Swapping side chains on a nanobody against NapD

The target was the chaperone NapD from Burkholderiales: MTLPPTSGSSPPAELAPEIHIAGVLVHCRPAALARVERSVAALERAEPFQSSDDGKLVVVVESASSAGVVETIDAMRELPGVLDVSLVYQHAEPASSLEQEIDP

The starting nanobody, numbered sequentially like the target, was: QVQLQESGGGLVQAGGSLRLSCAVSGSNIKVYSMGWYRQAPGKQREFVASITIVGNIVYRDSVKGRFTISRDNAKNTVYLQMNSLKPEDTAVYYCNAIRRDFLQGGGRYSYWGQGTQVTVSS

The two are predicted to dock like this:
Amino acid sequence: MTLPPTSGSSPPAELAPEIHIAGVLVHCRPAALARVERSVAALERAEPFQSSDDGKLVVVVESASSAGVVETIDAMRELPGVLDVSLVYQHAEPASSLEQEIDP
Amino acid sequence: QVQLQESGGGLVQAGGSLRLSCAVSGSNIKVYSMGWYRQAPGKQREFVASITIVGNIVYRDSVKGRFTISRDNAKNTVYLQMNSLKPEDTAVYYCNAIRRDFLQGGGRYSYWGQGTQVTVSS
């Protein structure tokens, strides 16, 4: 179903609040996957997004700043069972970007 | 196939309350940013509220303090609690779900429900 786009979409000249959104790949041993998922889900700025049985976990990180993304990645590196954490995608956008329709 | 189904609309007196629901099938809402939009006849569709994957919430200024968005991942449902309703809240309310492909450049996919009518009489 296609809906009309919102018109007049230019951001204001003053800085609008931003959302920093990152996709992060966490690698752990397969036996630790369930524990790592629970530990990541307990972090304030992170949510497990998808996983594979070979011990790879994609995590969404959202923060008001790039520093918050980095802090969350650093926290994940210290969780028990985590072997590696890689940033695979990062984007910043105005918080109001959810008002825009994007047709698939 | 992802499908969104709104319910809970109806006729209510000014000052009253309604709770809208958006049930999602075909995918887990845990991996979506969810939102509510509304459109009155002859007007552009406007943003009402959103809740992101990690739980960040944004409201349109005119509904702050009156409307509350929430999600229940176990029921795969998003809610909009609407209190202190005013005639200007009359519109068709649409649920929206946005998913990103974080492994392949952050591709963005958007899905919409069919809408539910809210009518607030004075």
């Amino acid at each position: 179903m296609t809906l009309p786009p919102t018109s007049g979409s230019s951001p204001p000249a003053e800085l609008a609040p931003e959302i920093h959104i990152a996709g992060v790949l966490v690698h752990c041993r397969p036996a630790a996957l369930a524990r790592v998922e629970r530990s990541v889900a307990a972090l304030e700025r992170a949510e497990p997004f998808q996983s594979s049985d070979d011990g790879k976990l994609v995590v969404v990180v959202e923060s008001a700043s790039s520093a918050g993304v980095v802090e969350t990645i650093d926290a994940m590196r210290e969780l028990p069972g985590v072997l590696d954490v890689s940033l695979v995608y990062q984007h910043a956008e105005p918080a109001s970007s959810l008002e825009q329709e994007i047709d698939p | 196939q992802v499908q969104l189904q709104e319910s809970g609309g109806g006729l209510v007196q000014a000052g009253g309350s309604l709770r809208l629901s958006c049930a999602v099938s075909g995918s887990n809402i845990k991996v979506y940013s969810m939102g509510w939009y509304r459109q009155a006849p002859g007007k552009q569709r406007e943003f009402v509220a959103s809740i992101t994957i990690v739980g960040n919430i944004v409201y349109r200024d005119s509904v702050k303090g009156r409307f509350t968005i929430s999600r229940d991942n176990a029921k795969n449902t998003v809610y909009l609690q609407m209190n202190s309703l005013k005639p200007e809240d009359t519109a068709v309310y649409y649920c929206n779900a946005i998913r990103r492909d974080f492994l392949q450049g952050g591709g963005r996919y958007s899905y919409w429900g069919q809408g539910t009518q809210v009518t607030v009489s004075s």

All structures and binding outcomes here were predicted by computation rather than measured.

The first step, G106E in the binder's CDR3, left predicted binding about the same. The glycine had only grazed target Y89, and the glutamate found no lasting partner, while binder F102 lost touch with target A22. The starting design remained the template, the best design so far, on which each swap was made and judged.

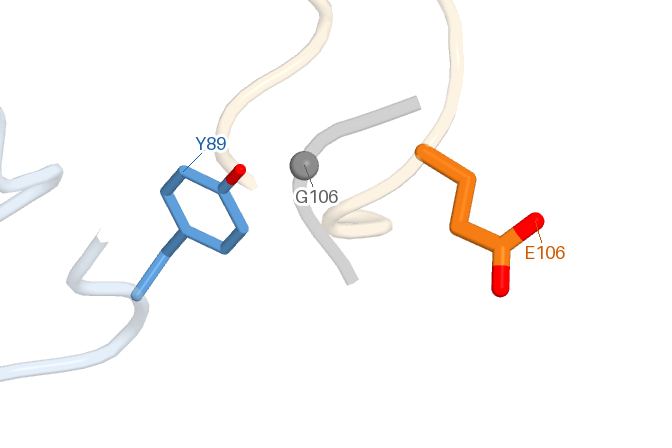
G106E near target Y89, with the old side chain in gray, the new one in orange and target residues in blue. Each close-up shows one of several predicted models, with close polar atoms joined by dashes; the discussion ignores those that don't recur across predictions.

V58F in CDR2 was predicted to bind better and became the template. Valine had hardly reached target A95, whereas phenylalanine rested against both A95 and I19. The larger ring probably covered nonpolar surface that had been out of reach. Binder N56 also gained a hydrogen bond to target E62.

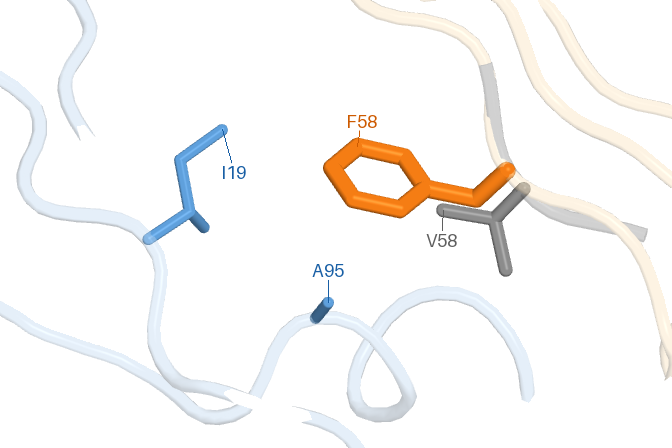
V58F with target I19 and A95.

I53R in CDR2 scored far below the template and was dropped. Isoleucine had lain against target E47, F49 and V60, but the variant could not be placed reliably. Despite the nearby glutamate, a long, charged side chain was probably a poor match for this largely nonpolar spot.

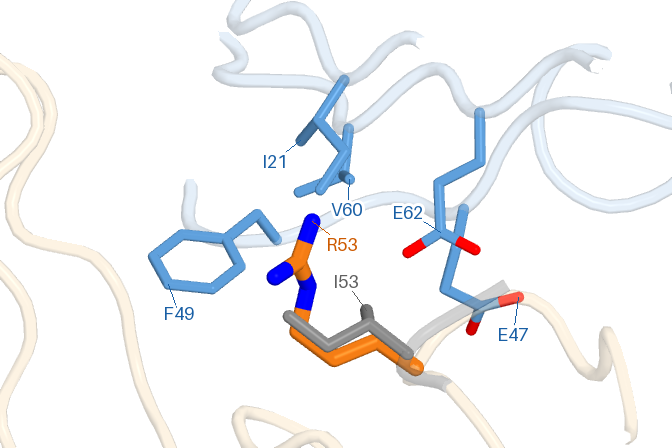
I53R laid onto the earlier design's pose, with target I21, E47, F49, V60 and E62.

Next door, V54R was predicted to destabilize the complex greatly and was discarded. Valine had nestled against target R45, A46, V60 and E62, and with arginine no dependable binding geometry emerged. Crowding, or repulsion from target R45, may have been responsible.

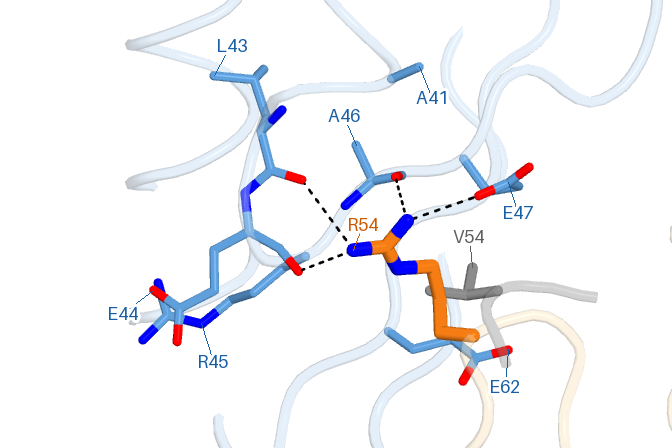
V54R with target A41, L43, E44, R45, A46, E47 and E62.

R99Y in CDR3 improved predicted binding and was carried forward. Both side chains leaned on target F49, but tyrosine offered an aromatic ring, plausibly a better partner for phenylalanine. Elsewhere, binder N56 reached target I19, and binder R100 settled against target Y89 and hydrogen-bonded to it.

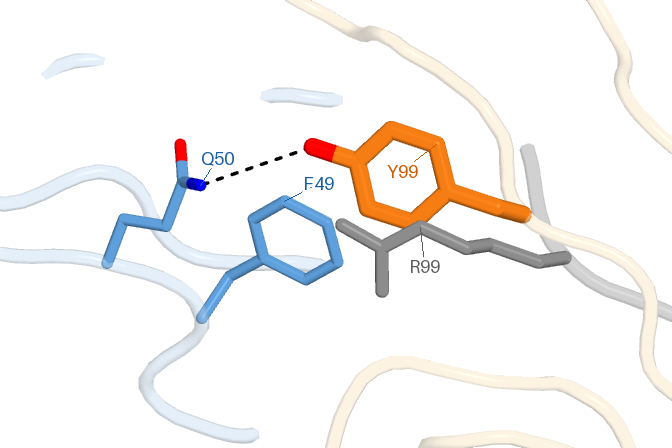
R99Y with target F49 and Q50.

The CDR3 combination R100F + L103S + G106A was computed to be highly unfavorable and was not kept. In the template, R100 had hydrogen-bonded to target Y89 and lain against Y89 and H91, L103 had touched target V58, and G106 had brushed Y89. The variant had no trustworthy pose, and no single swap could be blamed.

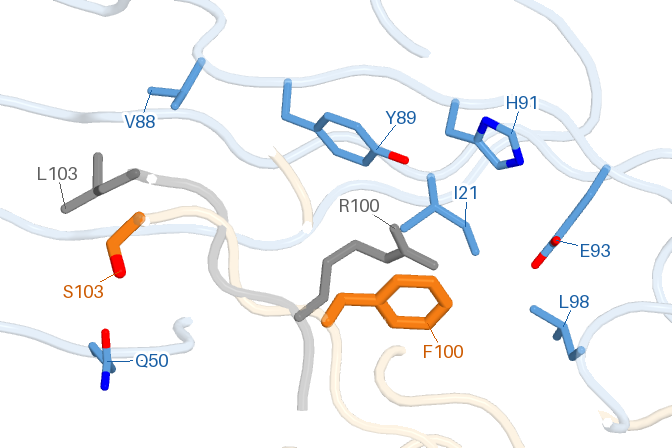
R100F + L103S with target I21, Q50, V88, Y89, H91, E93 and L98.

R100F alone was predicted to bind worse, though less drastically, and was also dropped. The ring met target I21 but gave up arginine's contacts with Y89 and H91. Phenylalanine has no side-chain hydrogen-bond donor, so the lost bond to Y89 was a likely cost.

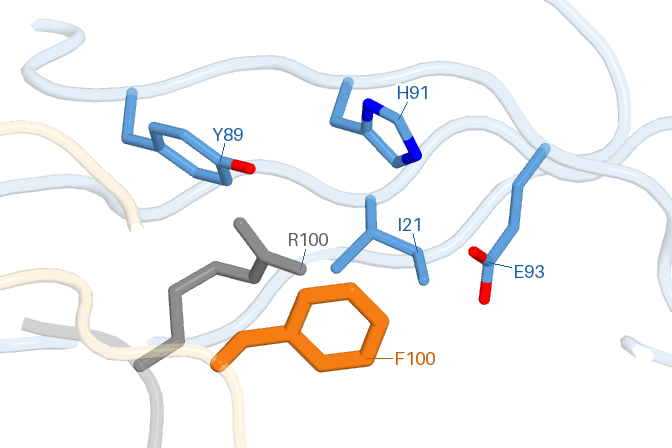
R100F with target I21, Y89, H91 and E93.

Y99E in CDR3 scored below the template, so tyrosine stayed. Glutamate failed to hold target F49, the binder shifted, and its R100 came away from target Y89 and H91. Since tyrosine had outdone both arginine and glutamate, a ring appeared to suit this position better than either charge.

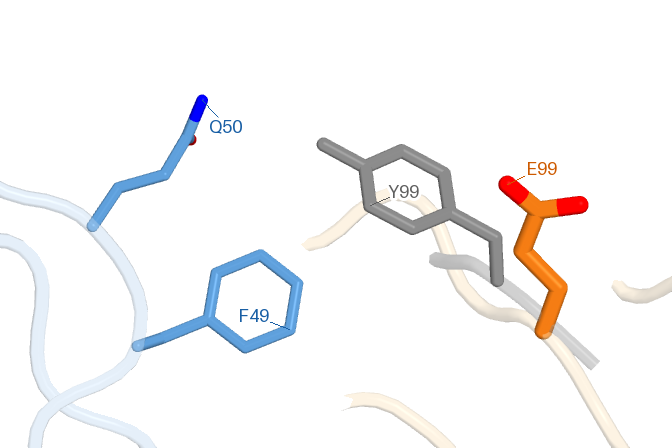
Y99E with target F49 and Q50.

G107R in CDR3 was predicted to stabilize the complex and joined the template. Neither residue touched the target consistently, so direct contacts did not explain the gain. The neighboring binder R108 did reach target E101, and a changed loop shape or added positive charge near an acidic target may have helped.

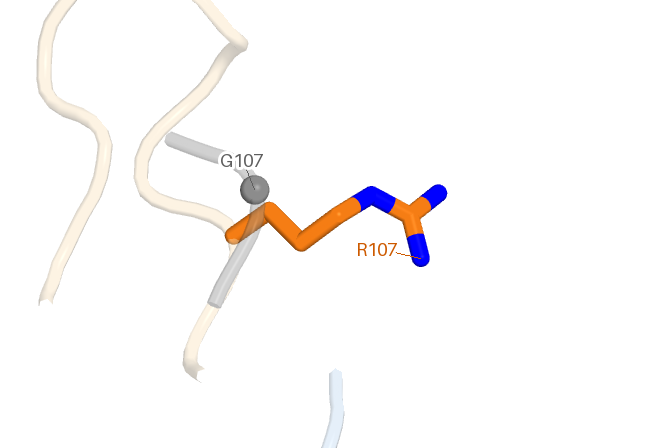
G107R, with no target residue close enough to be drawn.

With N56R in CDR2, predicted binding was sharply reduced, and the swap was set aside. Asparagine's hydrogen bond to target E62 disappeared, and arginine only skimmed target E18, I19, S63 and A64. The pose moved and binder V54 left target V60. In this setting, arginine apparently gave up an established bond without securing a replacement.

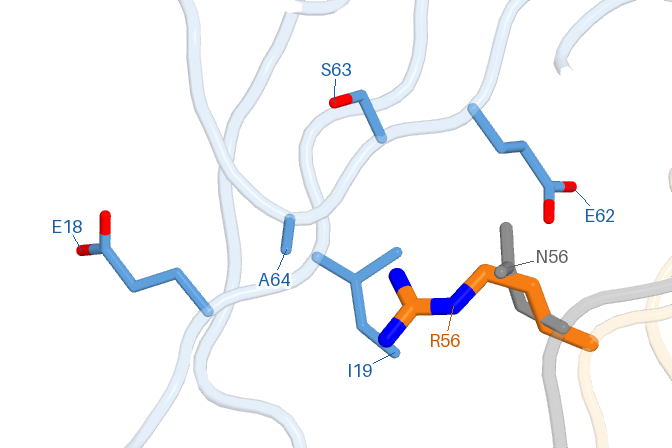
N56R with target E18, I19, E62, S63 and A64.

G106T in CDR3 was predicted to bind much worse and was rejected. Threonine grazed target Y89 as glycine had, but the pose changed. Binder L103 gained target V88, while binder Y37 lost its hydrogen bond to the target L98 backbone, and binder F102 and R108 lost target A22 and E101, respectively. Because glutamate had been tolerated here, threonine's branching close to the backbone was a likelier problem than size.

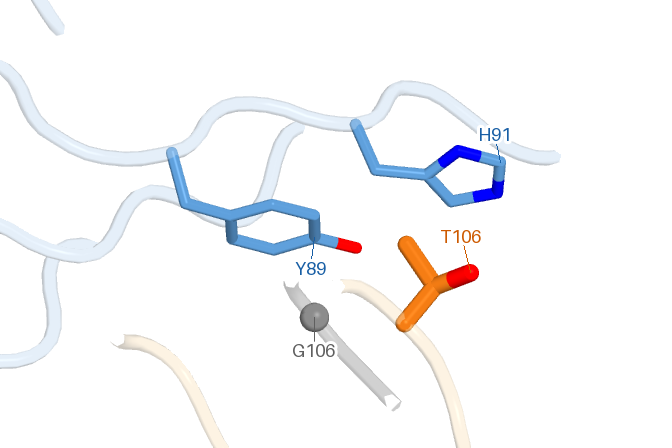
G106T with target Y89 and H91.

G105P, also in CDR3, scored far below the template and went no further. Proline sat more firmly on target Y89 than glycine had, yet binder Y37 lost its bond to the target L98 backbone and binder R100 lost target H91. Proline's rigid backbone may have distorted the loop, outweighing the local gain.

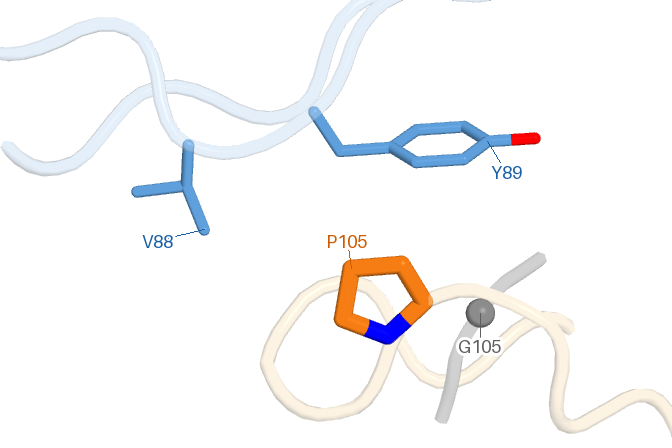
G105P with target V88 and Y89.

K30I in CDR1 was computed to be unfavorable, and lysine was retained. Lysine had only brushed target P48, isoleucine made no stable contact, and the pose shifted. So light a contact hardly explained the result, though removing a positive charge near target E47 may have mattered.

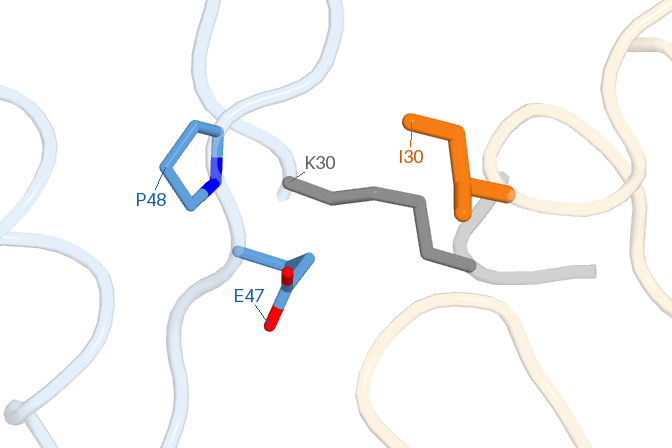
K30I near target E47 and P48.

S33R + S50V + N56R, spanning CDR1 and CDR2, was predicted to bind better and became the template. Neither serine had held a steady contact. Now R33 formed salt bridges with target E93 and E101, and both R33 and V50 lay against target L98. R56 traded asparagine's bond to target E62 for hydrogen bonds to the target backbone at E18 and S63, while resting on E62 and A64. Binder V54, R100 and R108 lost contact with target V60, H91 and E101, respectively. No swap could take sole credit, but the contrast with N56R alone suggested that its companions helped arginine find a useful position.

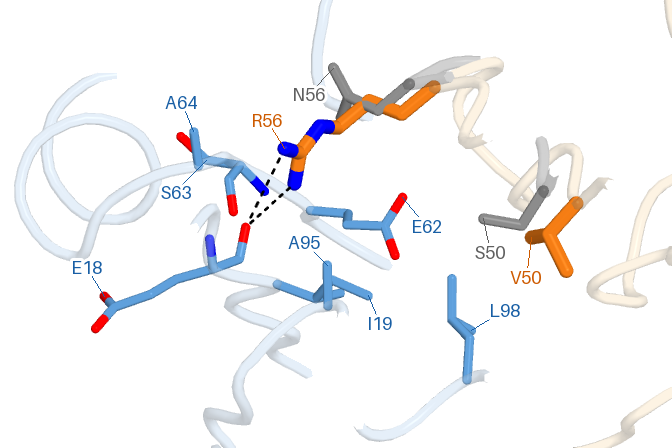
N56R + S50V with target E18, I19, E62, S63, A64, A95 and L98.

R56G was then predicted to bind worse, so arginine stayed in CDR2. Glycine lost the backbone hydrogen bonds and the contacts with target E62 and A64, although binder R100 regained target H91. This supported a real contribution from R56 in its new setting.

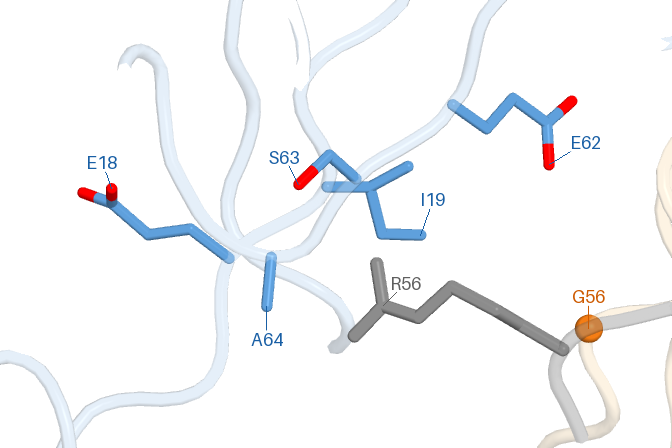
R56G with target E18, I19, E62, S63 and A64.

I98V in CDR3 left predicted binding essentially unchanged, and the template stood. Isoleucine had rested on target E101, which the shorter valine scarcely reached. That contact between a nonpolar and a charged side chain seemed to matter little.

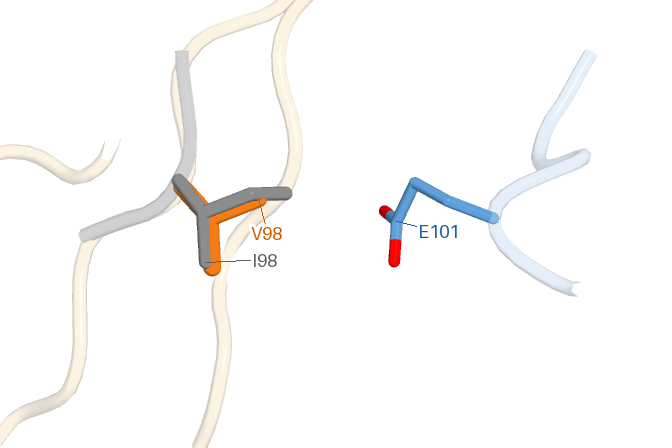
I98V with target E101.

I98F + Y99F + L103Y, all in CDR3, was predicted to destabilize the complex severely and was discarded. F98 lost target E101, F99 kept target F49, and Y103 only skimmed target Q50 and V58, where leucine had sat firmly on V58. Binder R100 moved from target Y89 to a hydrogen bond with H91, binder F102 left target F49, and binder Y37 gained target I102. Extra bulk may have rearranged the loop, but the swaps' effects could not be separated.

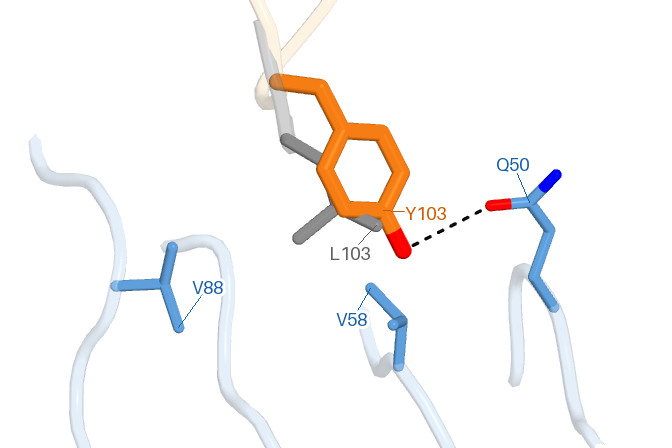
L103Y with target Q50, V58 and V88.

F102S in CDR3 scored about level with the template and was not adopted. Phenylalanine had covered target I21, A22, G23, F49, V60 and Y89, of which serine kept only Y89. Binder I53 and V54 also lost target V60 and A46, respectively, and binder R100 lost its bond to Y89. New hydrogen bonds, from binder K30 to the target P48 backbone and from the binder I53 backbone to target E62, may have compensated, along with K30 reaching target F49. A broad contact thus did not make a residue indispensable.

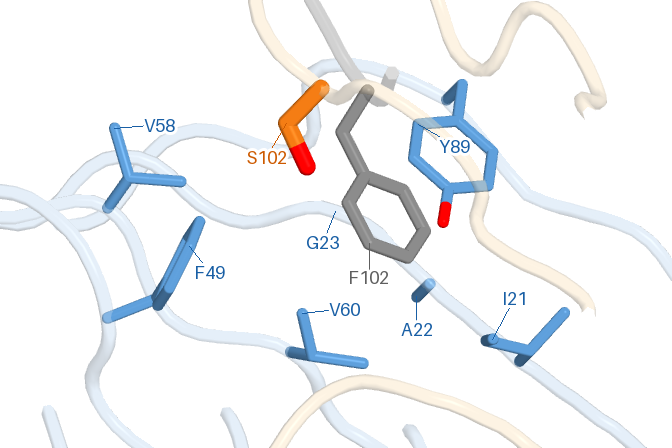
F102S with target I21, A22, G23, F49, V58, V60 and Y89.

The best design carried S33R + S50V + N56R + V58F + R99Y + G107R. It was predicted to bind far better than the start, with a confidently modeled interface, and its sequence was: QVQLQESGGGLVQAGGSLRLSCAVSGSNIKVYRMGWYRQAPGKQREFVAVITIVGRIFYRDSVKGRFTISRDNAKNTVYLQMNSLKPEDTAVYYCNAIYRDFLQGGRRYSYWGQGTQVTVSS

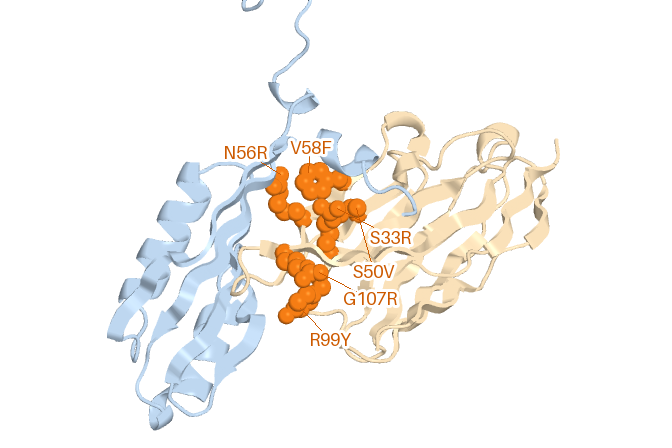
The whole final complex, with the target in pale blue, the binder in pale orange and side chains that differ from the start as orange spheres.

Against NapD, the predictions favored aromatic rings at binder position 58, over target I19, A95 and L98, and at 99, against target F49. They favored compact nonpolar side chains at 53 and 54, along the target's R45 to E47 stretch and its V60 and E62, and arginine at 100 for its hydrogen bond to target Y89. R33, V50 and R56 were favored as a set, engaging target E93, E101 and L98 and the target backbone at E18 and S63. Positive charge also suited positions 30 and 107, for less certain reasons. Binder Y37, F47 and T52 supported the modeled interface at target L98, E99 and E62, while binder F102 covered a wide patch but tolerated serine.

The predictions argued against arginine at binder 53 or 54, arginine at 56 without its companions, glutamate at 99, phenylalanine at 100, and proline at 105 or threonine at 106 in the glycine-rich part of CDR3.